# Reading a nanobody's interface with a polymerase beta domain

The target is a bacterial DNA polymerase beta domain protein region. Its binding site spans helices, strands and loops, mixing hydrophobic and charged side chains.

Target sequence: MSVPTAPEAIPSLFAREVRKRLGAHLKELRLFGSRARGDARVNSDYDMLVIVDARSPEIRATILDIEVDLIARYGVLVTSLVRSEAEWEQRQGTPLALNIEREGRRL

Starting nanobody: QLQLVESGGGLVQAGGSLRLSCTASGSISQAGWFRQGPGKEREFVAYIVIPRGETYYADSVKGRFTISRDNAKNTLYLQMNSLKSEDTAVYYCAARYIIGDEPSHVWGKGTRVTVSS

In silico complex, binder last:
Amino acid sequence: MSVPTAPEAIPSLFAREVRKRLGAHLKELRLFGSRARGDARVNSDYDMLVIVDARSPEIRATILDIEVDLIARYGVLVTSLVRSEAEWEQRQGTPLALNIEREGRRL
Amino acid sequence: QLQLVESGGGLVQAGGSLRLSCTASGSISQAGWFRQGPGKEREFVAYIVIPRGETYYADSVKGRFTISRDNAKNTLYLQMNSLKSEDTAVYYCAARYIIGDEPSHVWGKGTRVTVSS
């Protein structure tokens, strides 16, 4: 089945691969930073929030492989902040969490 | 704020070698090299992930370029061998810094590499 519209954007490719590889471990994905705010330049980094049920070395390694594949294929920097649900709950109210809640885009 | 300074660029004959350095003002966890040739978009060259030490290379440089780092000096290297005219570009390092939980990469100002035939 072909894509019926324009080629996929970097955040959509990241989200699809993360959902595929993490399955039920994945709880939420958001884009944040300048790409989410709409003030990104062409070469701006992509900042991703990845919320999982529990962090593990395997989950982190999987996400890193996805990040590096996108970096290698598209020449842009992709960086993810990986948190468990509990860790993210504990971070509510911090400046970063407030910015992501205000400006982030669910993927 | 993390600052990155590239050095080691210059004029080199095709088939020659250069080693680029990128010195960081603080600790880095992930870092890589990118380049932009005349009239071209910036492209990926090489990337290294710490602490695992895994390395990744663009197909166009595999077997010719080697990325490495010296943790004691906060320095990233790119050894470039068997240089071709197509390798002519401004080379940039980019590194992820870890201060608090905020993810970000910082870019250097670049170092110019010119490969003459």

Nothing here is measured in a lab: structures and outcomes are all computed predictions. Each trial alters the reference, meaning the best design so far. Numbering is sequential along each chain, with no antibody scheme, and residues belong to the nanobody unless marked as the target's.

## Along the target's strands

In trial 1, do Arg96Ile and His105Gly improve binding? Arg96 touches target Thr79 and hydrogen-bonds to target Ser80's backbone. His105 touches target Leu77 and hydrogen-bonds to target Thr79.

Result: Yes, predicted binding improves, and both are kept. Ile96 retains the packing, Gly105's backbone bonds to target Asp45, and Ala94 now meets target Leu77. Smaller side chains may let the loop settle closer.

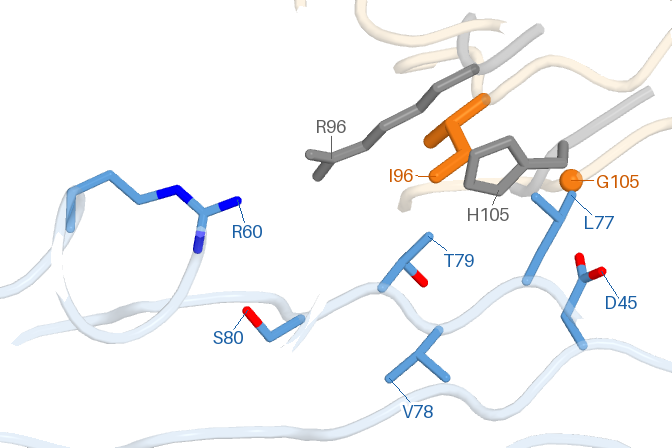
Arg96Ile and His105Gly near target Asp45, Leu77 and Thr79, with old side chains gray, new ones orange and target residues blue. Here and below, any dashes link polar atoms that lie close in one sampled model; only those that persist from model to model count as bonds in the text.

Does Ala95Ser hurt binding in trial 2? Ala95 only grazes target Leu77.

Result: No, it is predicted to be essentially neutral, and the reference stays. Serine is equally peripheral, which probably explains the tolerance.

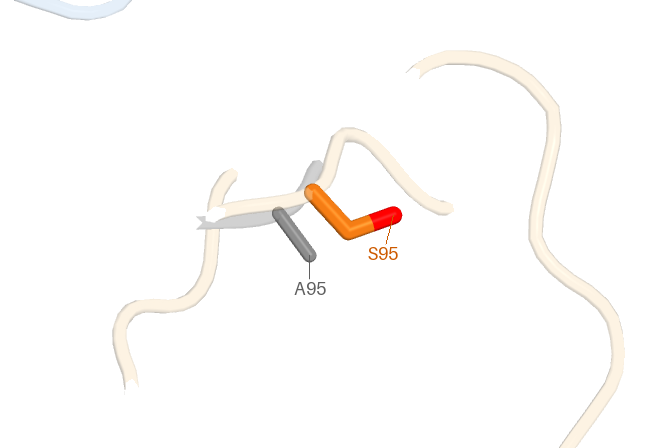
Ala95Ser, with no target residue close enough to draw.

Do trial 3's Pro51Ser, Asp101Glu and Ser104Lys compromise recognition? Pro51 has no stable contact, Asp101 forms salt bridges with target Arg83 and Arg91, and Ser104 brushes target Asp45.

Result: No, predicted recognition improves, and all three carry forward. Glu101 keeps both bridges and the others gain no partners, so the contacts leave the improvement unexplained.

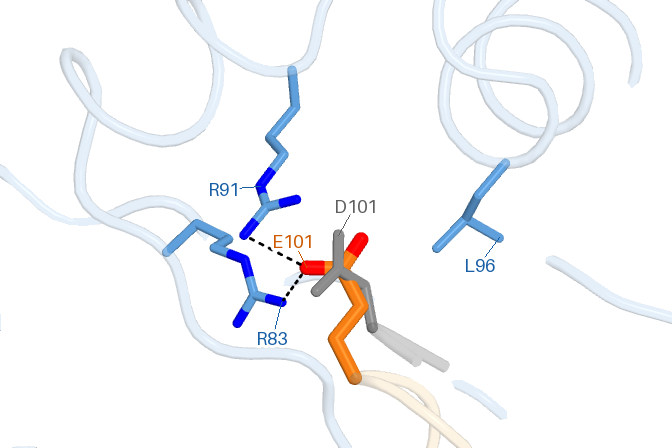
Asp101Glu beside target Arg83 and Arg91.

## Helix contacts and the periphery

In trial 4, do Arg52Tyr and Ala94Lys improve binding? Arg52 rests against target Leu64, and Ala94 against target Leu77.

Result: No, predicted binding is far worse, and the nanobody cannot be placed reliably. Burying a long, charged lysine against leucine is one possible cause; losing the arginine is another.

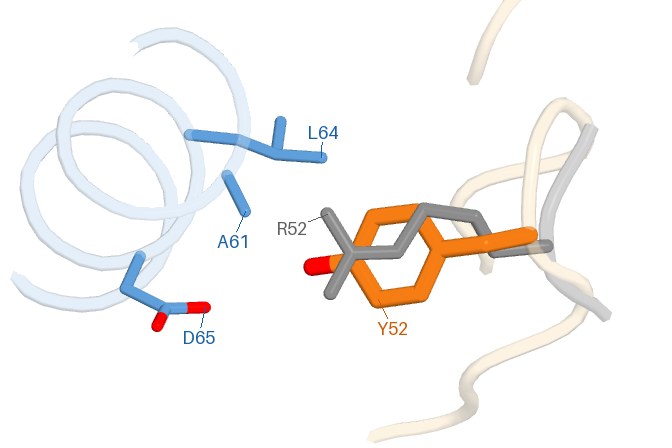
Arg52Tyr laid onto the reference pose, near target Leu64 and Asp65.

Does Ser29Leu hurt binding in trial 5? Ser29 has no consistent target partner.

Result: No, it is predicted to help, and joins the reference. Leucine also lacks a partner, but Trp107 gains packing against target Asn43, so the benefit may be indirect.

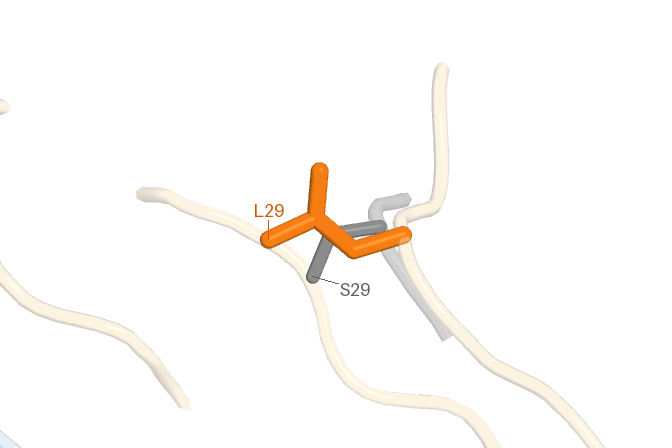
Ser29Leu, with no target residue within drawing range.

## The long loop and the framework

Do trial 6's Glu101Trp, Pro103Tyr and Gly105Asn compromise recognition? Glu101 pairs with target Arg83 and Arg91, Pro103 touches target Thr79, and Gly105's backbone bonds to target Asp45.

Result: Yes, predicted recognition suffers badly. Trp101 lies against both arginines, Tyr103 adds target Ser80, and Asn105 makes several hydrogen bonds. These apparently cannot repay the lost salt bridges and Trp107's lost hold on target Asn43.

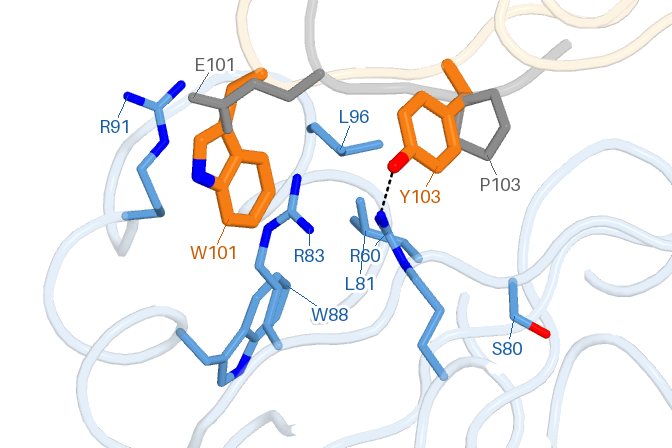
Glu101Trp and Pro103Tyr near target Ser80, Arg83 and Arg91.

In trial 7, do Ile98Arg, Pro103Leu and Gly105Ser improve binding? Ile98 has no stable contact, while Pro103 and Gly105 meet target Thr79 and Asp45, respectively.

Result: No, predicted binding worsens. Ser105 still bonds to target Asp45, but Leu103 only skims the strand and Trp107 trades target Asn43 for Asp45. The loop may fit less snugly.

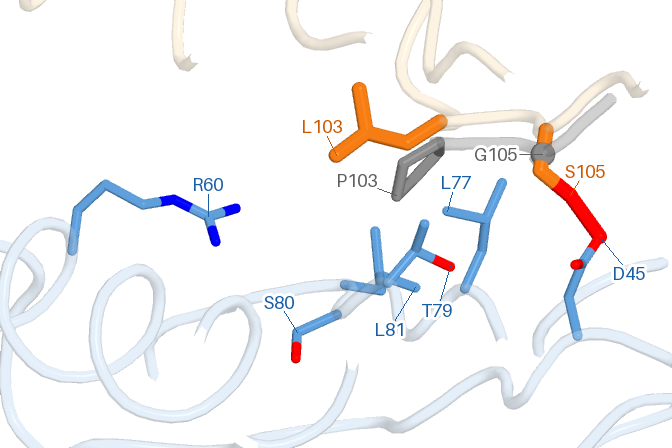
Gly105Ser and Pro103Leu near target Asp45 and Thr79.

Do Tyr56Phe and Ala94Glu hurt binding in trial 8? Tyr56 sits against target Val68, and Ala94 against target Leu77.

Result: Yes, predicted binding falls sharply. Both contacts survive, but the pose shifts, breaking the hydrogen bonds from Arg42 and Gly105 to the target. Glutamate probably suits this hydrophobic spot poorly, though the missing tyrosine hydroxyl could contribute.

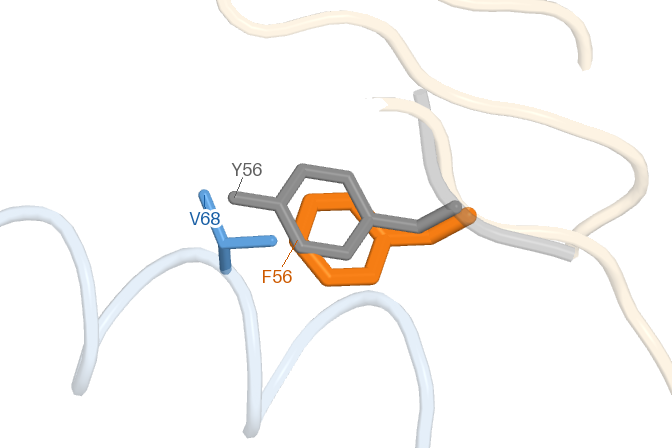
Tyr56Phe beside target Val68.

Do trial 9's Glu54Ser, Pro103Leu and Gly105His compromise recognition? Glu54 lacks a steady partner, Pro103 touches target Thr79, and Gly105 bonds to target Asp45.

Result: Yes, predicted recognition declines. His105 hydrogen-bonds to target Asp45, Asp47 and Thr79, yet Leu103 makes only glancing contact and Glu101 loses its bridge to target Arg83. Local gains may come at the expense of the rest of the loop.

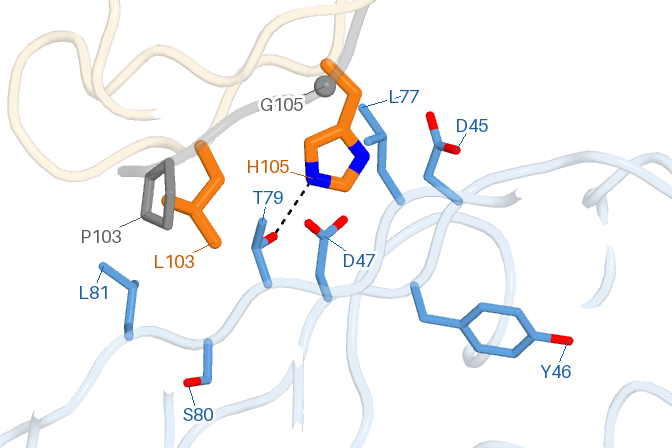
Gly105His and Pro103Leu near target Asp45, Asp47 and Thr79.

## Where helix meets strand

In trial 10, do Gln30Tyr and Ala94Phe improve binding? Gln30 grazes target Leu64, Glu67 and Ile71, while Ala94 touches target Leu77.

Result: No, predicted binding is much worse. Both rings add packing against the helix, but the pose shifts and Arg42 and Gly105 again lose their hydrogen bonds. Even hydrophobic bulk seems to displace the nanobody here.

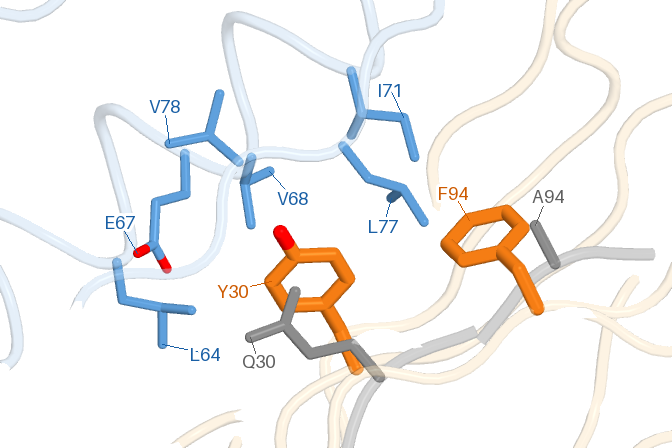
Gln30Tyr and Ala94Phe near target Leu64, Ile71 and Leu77.

Do Arg52His and Ile96Glu hurt binding in trial 11? In the current reference, Arg52 touches target Leu64 and forms a salt bridge with target Asp65. Ile96 rests on target Thr79.

Result: Yes, predicted binding suffers greatly. His52 holds neither partner, and Glu96 lies near target Glu67. Lost attraction and added repulsion are both plausible causes.

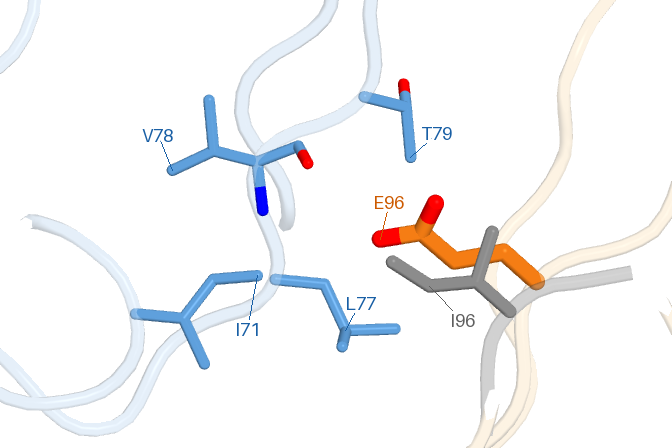
Ile96Glu near target Ile71, Leu77 and Thr79.

Do trial 12's Tyr47Arg and Arg52Asn compromise recognition? Tyr47 covers target Ile71, and Arg52 engages target Leu64 and Asp65.

Result: Yes, predicted recognition is severely compromised, with no dependable pose to inspect. The pair probably puts charge on a hydrophobic patch while removing it from beside an acid.

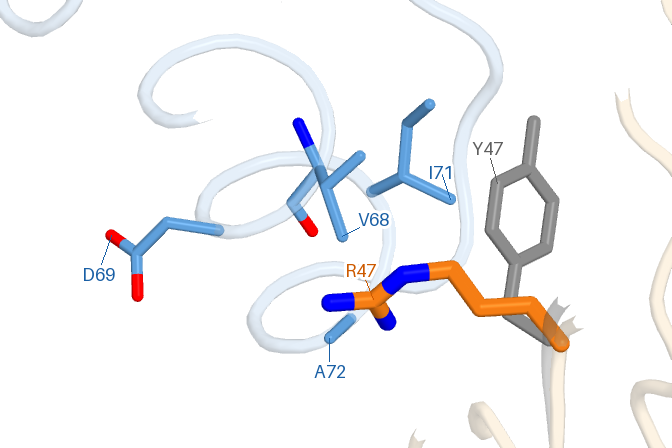
Tyr47Arg laid onto the reference pose, near target Val68 and Ile71.

## Around the target's Asp47 and Leu96

In trial 13, do Ala95Met, Ile96Val and Glu102Arg improve binding? Ala95 brushes target Leu77 and Ile96 touches target Thr79. Glu102 rests on target Leu96, near the similarly charged target Asp47.

Result: No, the prediction is roughly neutral, so the reference stays. Arg102 pairs with target Asp47 and adds packing on target Phe32, but Glu101 loses its bridge to target Arg83. These effects may cancel.

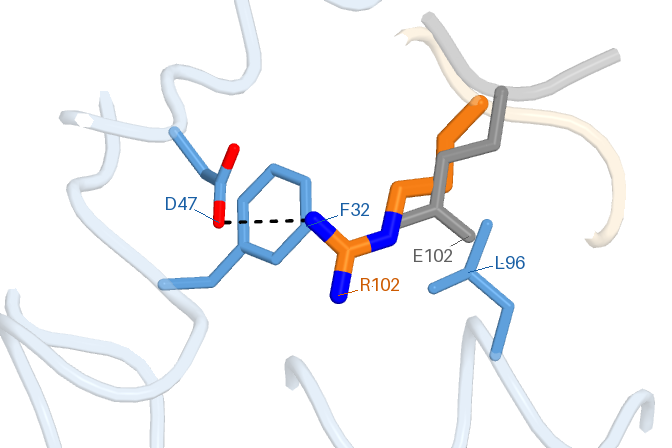
Glu102Arg near target Phe32, Asp47 and Leu96.

Do Glu102Arg and Pro103Gln hurt binding in trial 14? Glu102 still lies by target Asp47 and Leu96, and Pro103 on target Thr79.

Result: No, they are predicted to help, and both are kept. Arg102 bridges to target Asp47, Gln103 preserves the packing, and Glu101 retains both bridges. Turning repulsion into attraction is a likely reason, although glutamine's share cannot be separated.

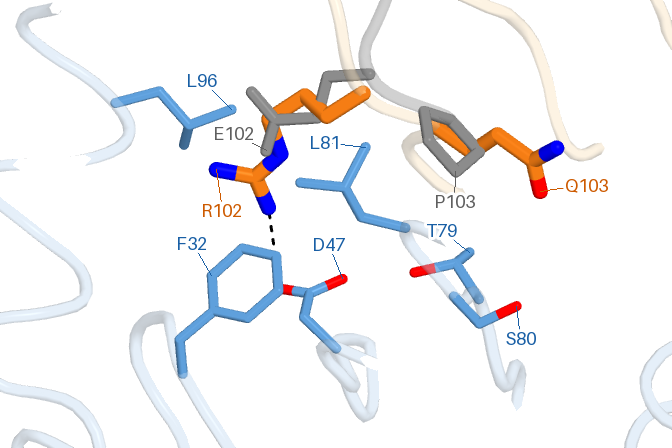
Glu102Arg and Pro103Gln near target Asp47, Thr79 and Leu96.

Does trial 15's Arg102Lys compromise recognition? Arg102 pairs with target Asp47 and leans on target Leu96.

Result: No, predicted recognition is about the same, and arginine stays. Lysine keeps the packing without the salt bridge, suggesting that positive charge nearby matters more than that particular bond.

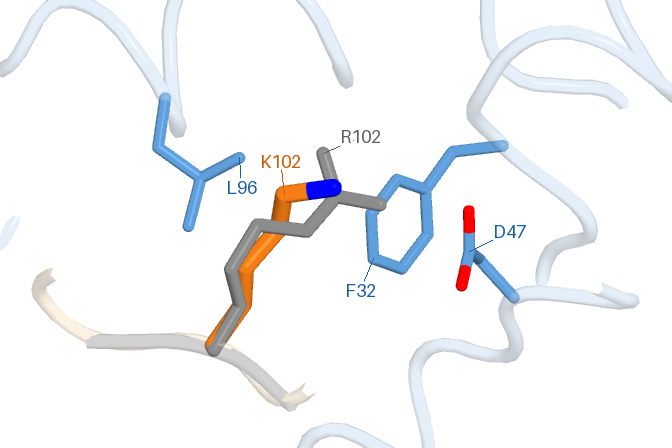
Arg102Lys near target Asp47 and Leu96.

In trial 16, do Tyr47Thr, Tyr56Ser and Arg102Ile improve binding? Both tyrosines touch target Val68, Tyr47 also covers target Ile71, and Arg102 engages target Asp47 and Leu96.

Result: No, predicted binding is far worse. Thr47 and Ser56 scarcely reach the helix, and Ile102 keeps only target Leu96. Losing aromatic coverage and losing charge may both matter.

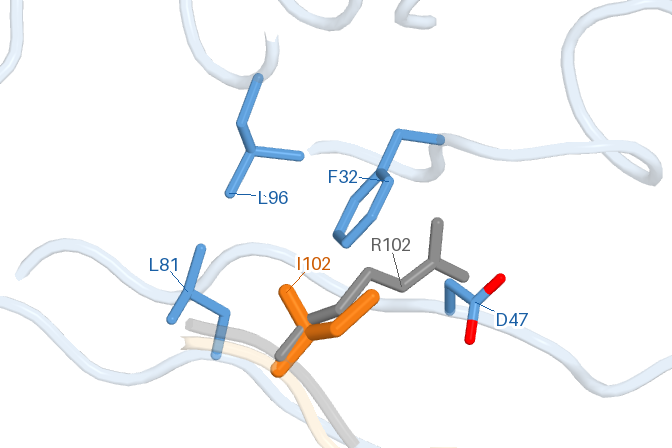
Arg102Ile near target Phe32, Asp47 and Leu96.

Does Arg102Asp hurt binding in trial 17? Arg102's partners remain target Asp47 and Leu96.

Result: Yes, predicted binding weakens. Asp102 touches target Leu96 but forms no bridge, while Gln103 loses target Thr79 and Trp107 loses target Asn43. Since lysine is tolerated, negative charge or shorter reach probably explains the drop.

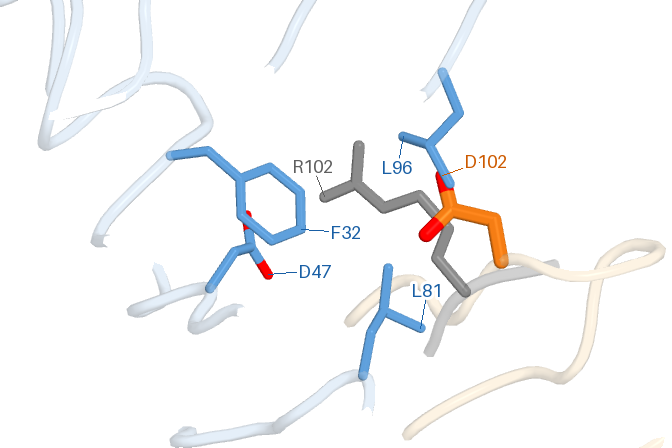
Arg102Asp near target Asp47 and Leu96.

## The whole interface

The best design comes from trial 14 and is predicted to bind far better than the start. It carries Ser29Leu, Pro51Ser, Arg96Ile, Asp101Glu, Glu102Arg, Pro103Gln, Ser104Lys and His105Gly.

Final sequence: QLQLVESGGGLVQAGGSLRLSCTASGSILQAGWFRQGPGKEREFVAYIVISRGETYYADSVKGRFTISRDNAKNTLYLQMNSLKSEDTAVYYCAAIYIIGERQKGVWGKGTRVTVSS

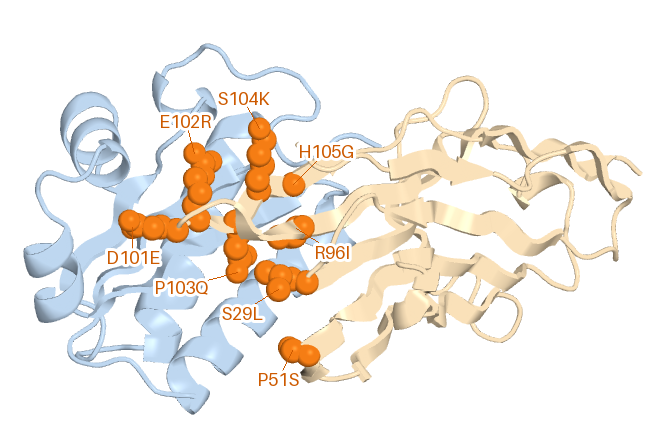
The final complex, with the target pale blue, the nanobody pale orange and changed side chains as orange spheres.

The predictions favor aromatic coverage of target Val68 and Ile71 by Phe34, Tyr47 and Tyr56, with a small Ala94 and a hydrophobic Ile96 against target Leu77 and Thr79. Around this core they favor complementary charges: Arg52 facing target Asp65, an acid at 101 facing target Arg83 and Arg91, and arginine or lysine at 102 near target Asp47. Gly105 supplies a backbone hydrogen bond to target Asp45, while Arg42 and Trp107 hold target Asn43.

Although most of the evidence comes from combined substitutions, the predictions argue against bulk or charge at 94, acids at 96 or 102, replacing Arg52 or Gly105, and shrinking the two tyrosines. They favor preserving the overall fit above adding contacts that disturb it.